# Varying an antibody Fv against an addiction module antidote protein

The binder covers a mostly helical surface on an addiction module antidote protein from Gammaproteobacteria, where hydrophobic side chains lie beside a run of acidic ones.

Target sequence: MTIRNVRHTHTEMLKDLNVAAEYLNEALEGDDPAVVLMALRNIAEAQEDGISGLAERASLGRESMYKMLSSSGNPKLSSFVKLMHGLGLKIQVQPDAAHASR

Starting Fv: VH: QVQLVQSGAEVKKPGSSVKVSCKASGGTLDGYIVSWVRQAPGQGLEYLGYIYPNYDIIRYNQKFKGRVTITADKSTSTAYMELSSLRSEDTAVYYCARHPLFSPFAGVDYYWGQGTMVTVSS VL: DVVMTQSPLSLPVTLGQPASISCRSSQSLVRRSGNSPLYWFQQRPGQSPRRLIYKASNRDSGVPDRFSGSGSGTDFTLKISRVEAEDVGVYYCMQNKQNRWTFGQGTKLEIK

Structure prediction before any mutation:
Amino acid sequence: MTIRNVRHTHTEMLKDLNVAAEYLNEALEGDDPAVVLMALRNIAEAQEDGISGLAERASLGRESMYKMLSSSGNPKLSSFVKLMHGLGLKIQVQPDAAHASR
Amino acid sequence: QVQLVQSGAEVKKPGSSVKVSCKASGGTLDGYIVSWVRQAPGQGLEYLGYIYPNYDIIRYNQKFKGRVTITADKSTSTAYMELSSLRSEDTAVYYCARHPLFSPFAGVDYYWGQGTMVTVSS
Amino acid sequence: DVVMTQSPLSLPVTLGQPASISCRSSQSLVRRSGNSPLYWFQQRPGQSPRRLIYKASNRDSGVPDRFSGSGSGTDFTLKISRVEAEDVGVYYCMQNKQNRWTFGQGTKLEIK
């Protein structure tokens, strides 16, 4: 009997764009680039057409995408924007309520 | 069924170090983080930090910066927490917990170790 | 850091009666998705903490339905509709906004 594989469950959930957006937004709230890159890689790996298909949709090289999503990656802002577009995600900013109450 | 098994109780002198282990028996650390929490006698819970072994992401509570080191060995499904320069106020039960990092997954698997008593006395 | 403040810190309750524990955060815990990274834990004497409630209102597996969580923003409540002898212990709220746990002081529930 196989113990339920939580990574498979998480990967299937990330195929839902609303789940992926919530997941990525939580990573961004932490102000930790390594965690953000990890979240992006997990979303990219969940794509039905894989990382190669996502790279094509984002107009990014496959090797470049894999490298920039590594734990030591540092994507250019232009690459990040292309990746968001390829994923079908929109970037929005809001005032930080915690800053306002200081 | 997954069980987090921690190393046994330790008695330490001030200024020394302690390293507590936390093994995921019957399971894996793959896809999870391991968080460390302590509880001084008669006190509440205090967060030390976490490790996400898949990406070698390690983050500490700044209160313990420079004294705590968290590591993991995925091949043995074991996480470690080392606290150095021990003081009497570090006397506590130290817990590990294995859980997902993000809220979409929060309803999945959340396990605590049995705790490790660390006593710091002269 | 987000400071979590619990009330009351000591809660003597008669068996079969309701109990209510309040938890207030120093910052709003609402995420854009509307979920609240607010958790409730029970710690029975001599045991490890056990999660009861996640995301403010969801019961964990195996938690009796007499436990319920509610609230949003900065004010959260754990309710026990009918206290049983096995409910004795310390209850903690915890937040995980910004990937850094902070806990309330704990509420000790006792049968009077």

Binder residues carry H: for the heavy chain or L: for the light chain, and target residues have no prefix. Numbering is sequential along each chain and follows no antibody scheme. All structures and outcomes here are computed predictions, untested by experiment.

At the start, CDR-H3 lies across Y23 and E26 and reaches H10 and M13. CDR-H2 covers A34, V35 and M38, CDR-H1 meets V6 and R7, and CDR-L1 faces E22, E26 and E29. Each mutant is made from the best design so far and compared with it.

Mutant 1. L:N99Y is classified as affinity-neutral in the prediction. The CDR-L3 asparagine has no stable contact, whereas tyrosine lies against E26, A27 and G30 and hydrogen bonds to the backbone of E26 and A27. These added contacts bring no clear benefit, and the starting design is retained.

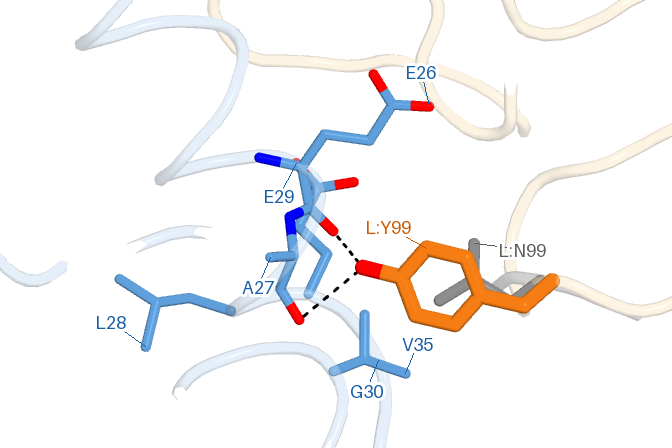
L:N99Y, with the old side chain in gray, the new one in orange, and target residues including E26, A27 and G30 in blue. Here and below, any dashes link polar atoms that lie close in one sampled model; the discussion ignores those that don't recur across predictions.

Mutant 2. Here's the deal with H:L101K+H:F102N: it is predicted to bind the target worse. In CDR-H3, H:F102 sits against Y23, E26, A27, V35 and M38, while H:L101 grazes V35 and M38. The mutant cannot be placed with confidence, so its contacts are unknown. Polar side chains probably suit this largely hydrophobic patch poorly, though neither mutation is tested alone. Both are dropped.

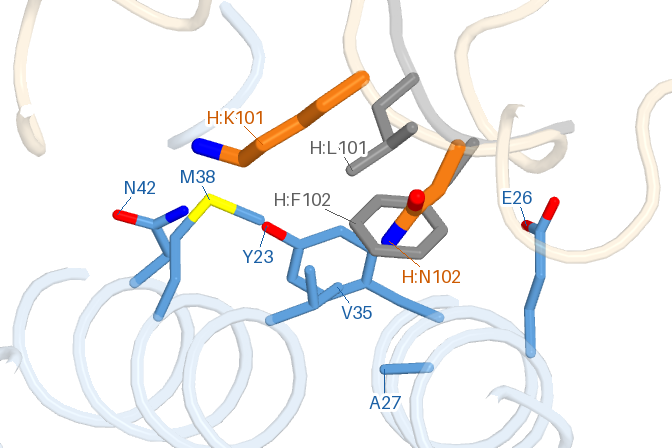
H:L101K+H:F102N, shown with Y23, E26, A27, V35 and M38.

Mutant 3. H:P104L strengthens predicted binding to the target. Leucine keeps this CDR-H3 position against E22 and Y23 and adds a backbone hydrogen bond to E26. Unlike proline, it has a backbone NH to donate and a flexible hydrophobic side chain, which together may improve the fit. The mutation is carried forward.

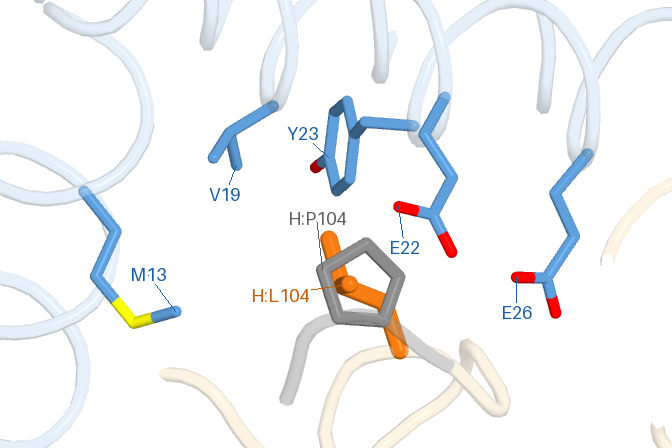
H:P104L, shown with E22, Y23 and E26.

Mutant 4. For H:Y55K, the computed classification is affinity-reducing. The CDR-H2 tyrosine rests on M38 and R41 and hydrogen bonds to N42 and E45. Lysine still meets M38, but loses those bonds and brings a positive charge close to R41. Repulsion and lost contact plausibly both contribute, and tyrosine stays.

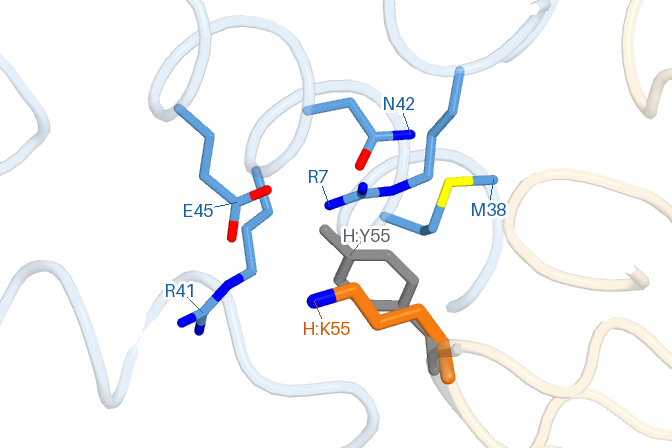
H:Y55K, shown with M38, R41, N42 and E45.

Mutant 5. The H:G107F variant is expected to bind the target better. Glycine makes no lasting contact from this CDR-H3 position, while phenylalanine reaches M1, I3 and M13. Elsewhere, H:V108 gains contact with V6, L:S33 with E22, and L:Q98 with the E29 backbone through a hydrogen bond. Covering more hydrophobic surface is a likely reason for the gain. H:G107F joins the best design so far.

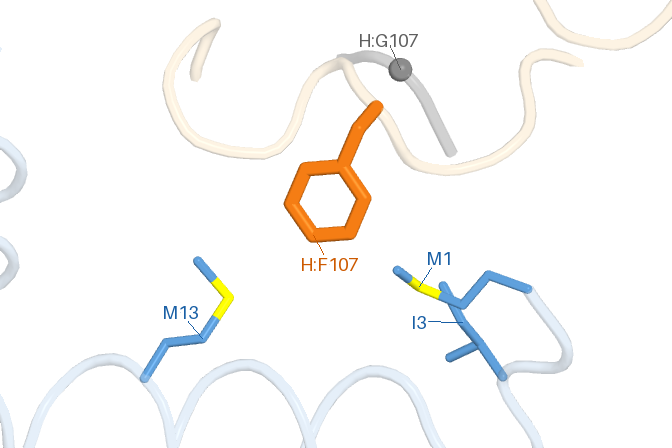
H:G107F, shown with M1, I3 and M13.

Mutant 6. H:F102R greatly weakens modelled binding. Arginine stays against Y23 and E26, forming a salt bridge with E26 and a hydrogen bond to its backbone, but gives up A27, V35 and M38. Other contacts shift too: L:R100 pairs with D31, while H:I57 leaves V35 and H:F107 leaves I3. The new charge pairs apparently cannot replace the ring's hydrophobic packing, so phenylalanine stays.

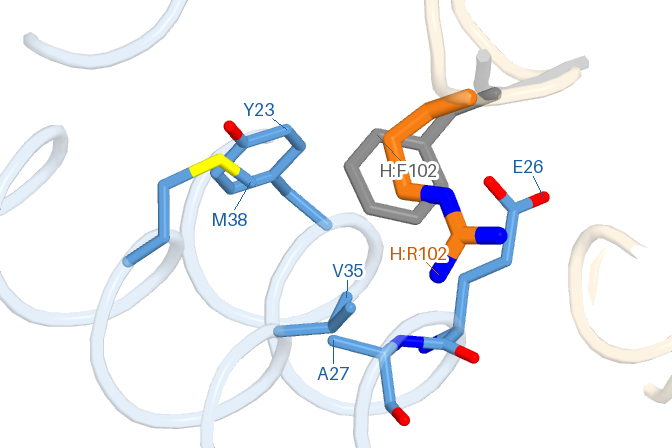
H:F102R, shown with Y23, E26, A27, V35 and M38.

Mutant 7. H:I33A+L:N99Q has a predicted classification of affinity-enhancing. In CDR-L3, asparagine only brushes G30 and V35, whereas the longer glutamine hydrogen bonds to the E26 backbone. Nearby L:K97 settles against E29, though H:F107 loses I3. Position H:33 in CDR-H1 has no persistent target contact in either form, but could act indirectly, so the credit cannot be divided. Both mutations are carried forward.

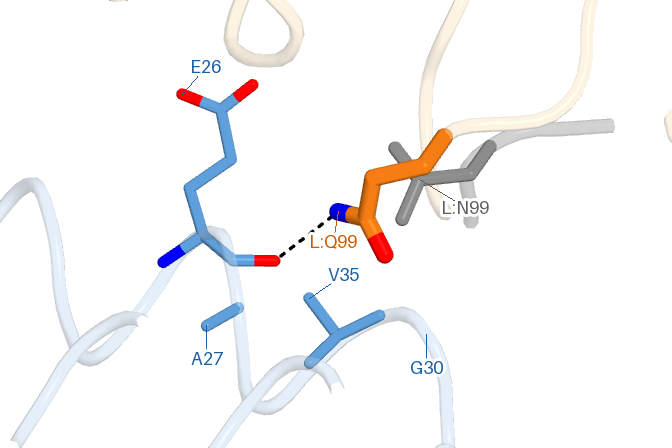
L:N99Q, shown with E26, A27, G30 and V35.

Mutant 8. With L:R31T+L:R32K, the Fv is predicted to bind about the same. Threonine gives up the CDR-L1 arginine's salt bridges to E26 and E29 and only skims E29, while L:32 remains at the fringe near Q92 and Q94. A new salt bridge from L:K97 to E29 may offset the loss. Neither mutation is kept.

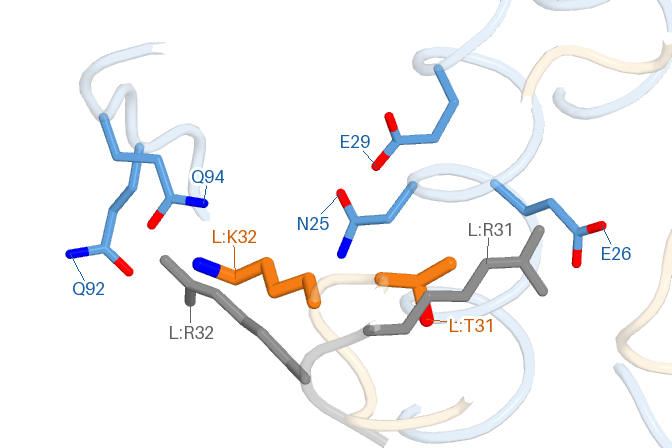
L:R31T+L:R32K, shown with N25, E26, E29, Q92 and Q94.

Mutant 9. H:G26F+H:Y32F leaves computed binding essentially unchanged. In CDR-H1, H:26 does not engage the target as either glycine or phenylalanine. At H:32, the ring keeps V6 and adds I3 after losing its hydroxyl, which suggests that the hydroxyl matters little. The pair is set aside.

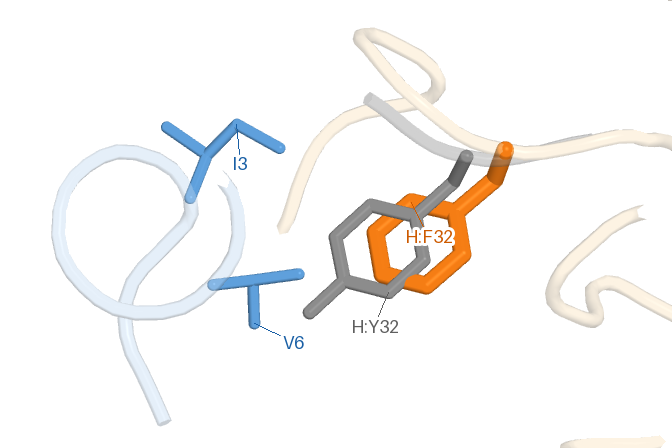
H:Y32F, shown with I3 and V6.

Mutant 10. H:I57V+L:R32K is predicted to be affinity-neutral. The CDR-H2 isoleucine covers A34, V35 and M38, while the shorter valine only just reaches A34 and V35. L:32 stays peripheral, and L:K97 loses its contact with E29. H:L101 now rests against M38, perhaps making up for the smaller side chain. The best design so far stands.

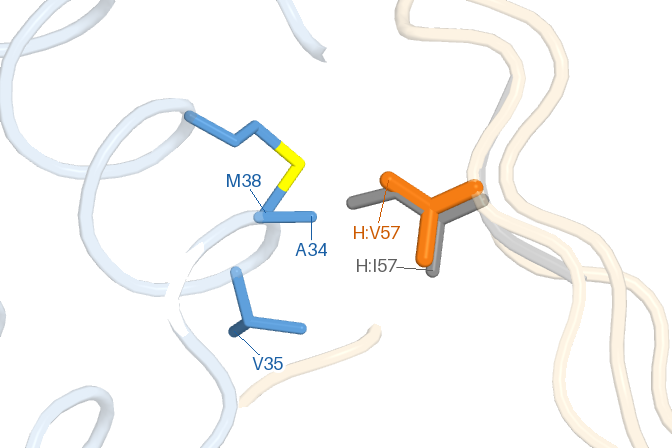
H:I57V, shown with A34, V35 and M38.

Mutant 11. Here's the deal with L:S33N: its modelled binding is about the same. Serine and asparagine both sit against E22 and hydrogen bond to it. Either small polar side chain seems able to fill this CDR-L1 role, and serine is retained.

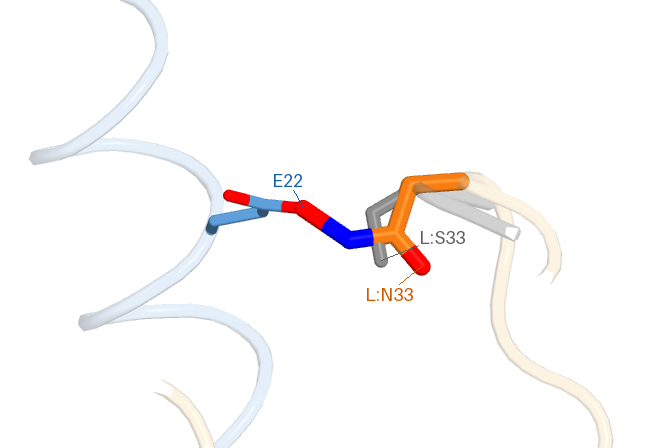
L:S33N, shown with E22.

Mutant 12. L:K97H leaves predicted binding much as it is. Histidine preserves the CDR-L3 lysine's contact with E29 and adds a hydrogen bond to it, while H:F107 regains I3. A hydrogen bond can be worth little when it replaces bonds to water, which may be the case here. Lysine stays.

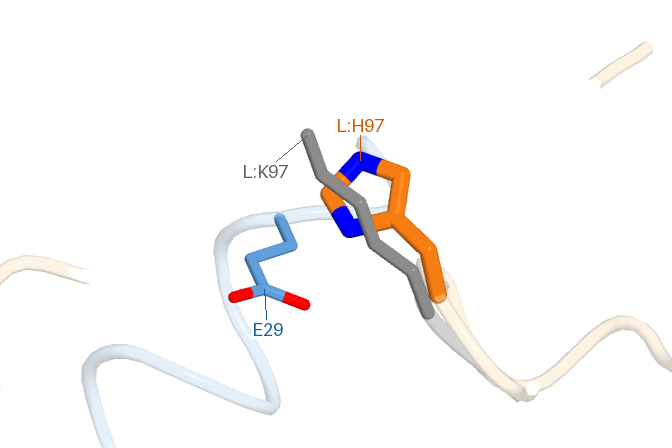
L:K97H, shown with E29.

Mutant 13. For H:F105T, the modelled classification is affinity-neutral. The CDR-H3 phenylalanine lies against H10, M13 and Y23, whereas threonine meets V6 and H10. Neighbouring H:L104 takes up H10, M13 and L14, giving up E22 and its backbone hydrogen bond to E26. The leucine seems to cover for the missing ring. The mutation is not adopted.

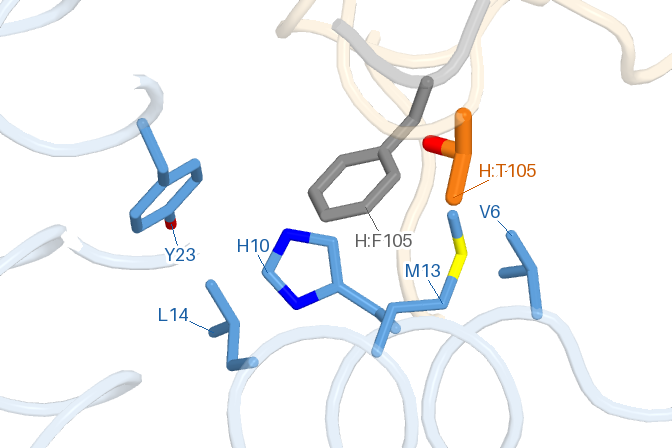
H:F105T, shown with V6, H10, M13, L14 and Y23.

Mutant 14. The H:G26F+H:L104H variant is expected to bind the target worse. H:26 again makes no stable contact. Histidine keeps the leucine's contacts and adds hydrogen bonds to E22 and E26, but L:S33 loses its bond to E22 and H:I57 leaves A34. Histidine is the likelier cause, perhaps because it competes for E22 or is costly to bury, although it is not tested alone. Both mutations are dropped.

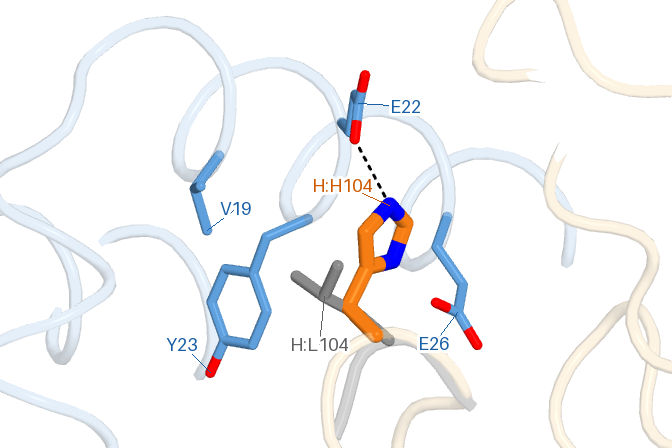
H:L104H, shown with V19, E22, Y23 and E26.

Mutant 15. H:S103D leaves expected binding about unchanged. The CDR-H3 serine hydrogen bonds to E26 through both backbone and side chain. Aspartate keeps the backbone bond but puts a negative charge against E26, and L:K97 loses E29. The contacts do not explain why the like charges are tolerated. Serine remains.

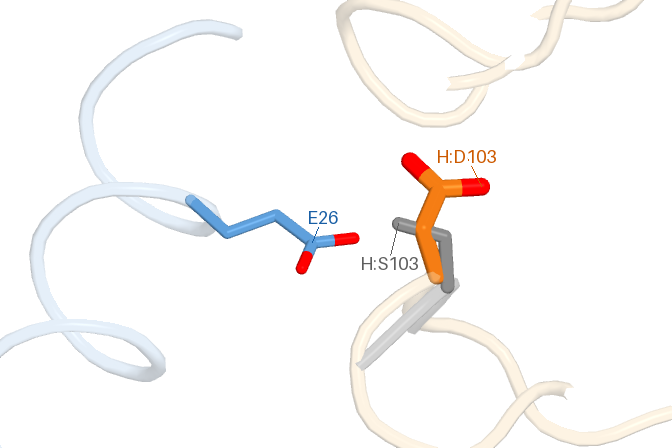
H:S103D, shown with E26.

Mutant 16. H:S103K+L:R31N is predicted to be strongly affinity-reducing. Lysine keeps the backbone bond to E26 and forms a salt bridge with it, but asparagine loses the arginine's hold on E26 and E29. The L:S33 bond to E22 also goes, as does the packing of L:K97 and L:Q98 against E29. Since mutant 8 tolerates losing L:R31, this wider loosening of the light chain may be what matters. Neither mutation is kept.

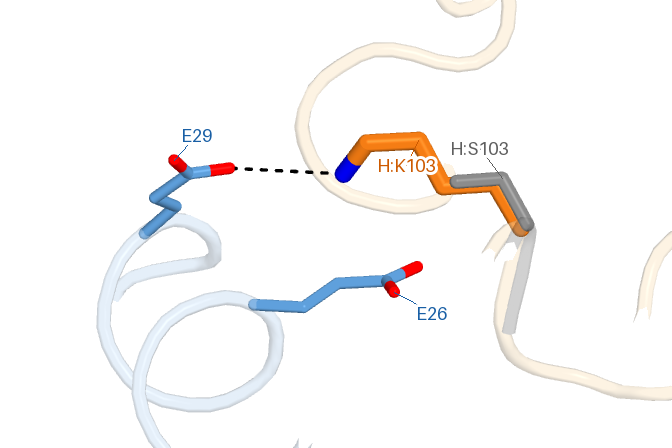
H:S103K, shown with E26 and E29.

Mutant 17. With H:F102W+L:Q99F, computed binding is about the same. Tryptophan covers the same patch as H:F102, adding A39 and a hydrogen bond to the Y23 backbone. L:F99 trades the glutamine's hydrogen bond for packing against E26, A27 and V35, while L:K97 and L:Q98 no longer rest on E29. Gains and losses may cancel, and the pair is not adopted.

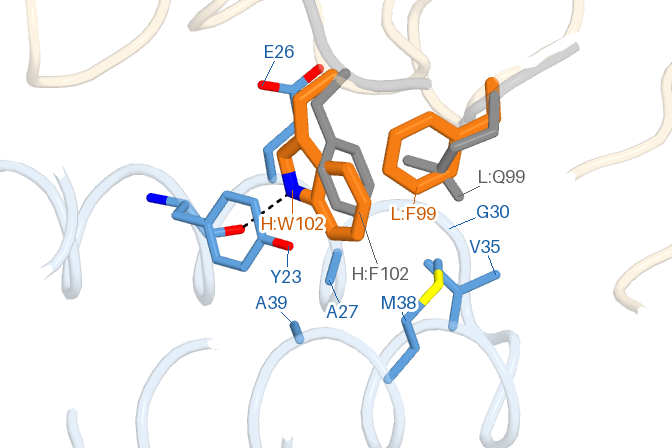
H:F102W+L:Q99F, shown with Y23, E26, A27, V35, M38 and A39.

Mutant 18. H:L101K+H:S103Y weakens predicted binding. H:101 makes only glancing contact before and after. Tyrosine lies against E26 and keeps the backbone bond, but lacks the serine's side-chain bond. E26 also loses its salt bridge with L:R31 and its hydrogen bond from L:Q99, and H:I57 leaves A34. The ring may crowd the partners of E26, or lysine may be unfavorable near V35 and M38. Both are dropped.

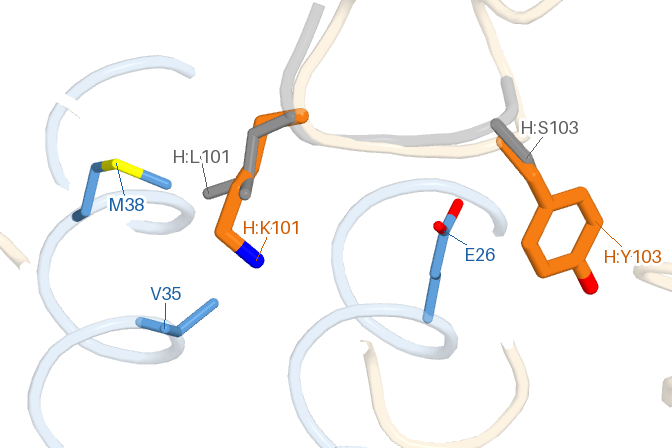
H:L101K+H:S103Y, shown with E26, V35 and M38.

The best design overall is mutant 7, which carries H:I33A+H:P104L+H:G107F+L:N99Q. It is predicted to bind far better than the start, and its interface is modelled with confidence.

Final Fv: VH: QVQLVQSGAEVKKPGSSVKVSCKASGGTLDGYAVSWVRQAPGQGLEYLGYIYPNYDIIRYNQKFKGRVTITADKSTSTAYMELSSLRSEDTAVYYCARHPLFSLFAFVDYYWGQGTMVTVSS VL: DVVMTQSPLSLPVTLGQPASISCRSSQSLVRRSGNSPLYWFQQRPGQSPRRLIYKASNRDSGVPDRFSGSGSGTDFTLKISRVEAEDVGVYYCMQNKQQRWTFGQGTKLEIK

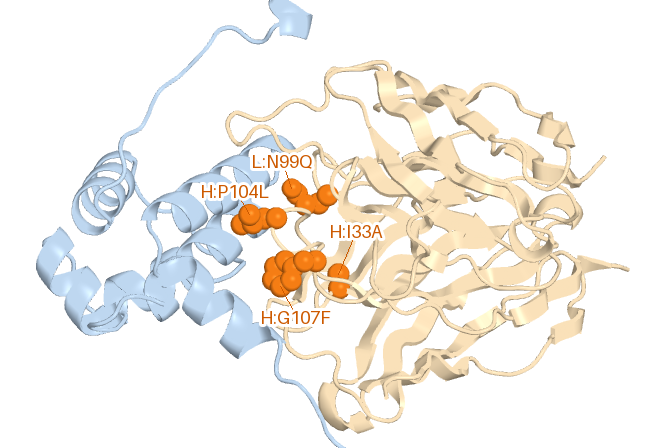
The whole final complex, with the target in pale blue, the binder in pale orange, and side chains that differ from the start as orange spheres.

Against this target, the predictions favor hydrophobic coverage from the heavy chain. H:102 needs an aromatic ring over Y23, A27, V35 and M38, with tryptophan tolerated alongside L:Q99F. Leucine suits H:104 against E22 and Y23, phenylalanine suits H:107 against T9 and M13, and tyrosine suits H:55 against M38 and R41. The ring at H:105 is replaceable, apparently because its neighbour can fill in.

Along the acidic stretch, the favored design has hydrogen bonds to E26 from H:S103, the H:L104 backbone and L:Q99, whose benefit is seen only together with H:I33A. L:R31, L:S33, L:K97 and L:Q98 complete the contacts with E22, E26 and E29, and modest changes at this edge are often neutral. The predictions advise against charged or small polar residues at H:102, lysine at H:55 beside R41, and combinations that put histidine at H:104 or a large side chain at H:103. An extra salt bridge or hydrogen bond appears to be a poor trade when it displaces hydrophobic packing or loosens the light chain's hold.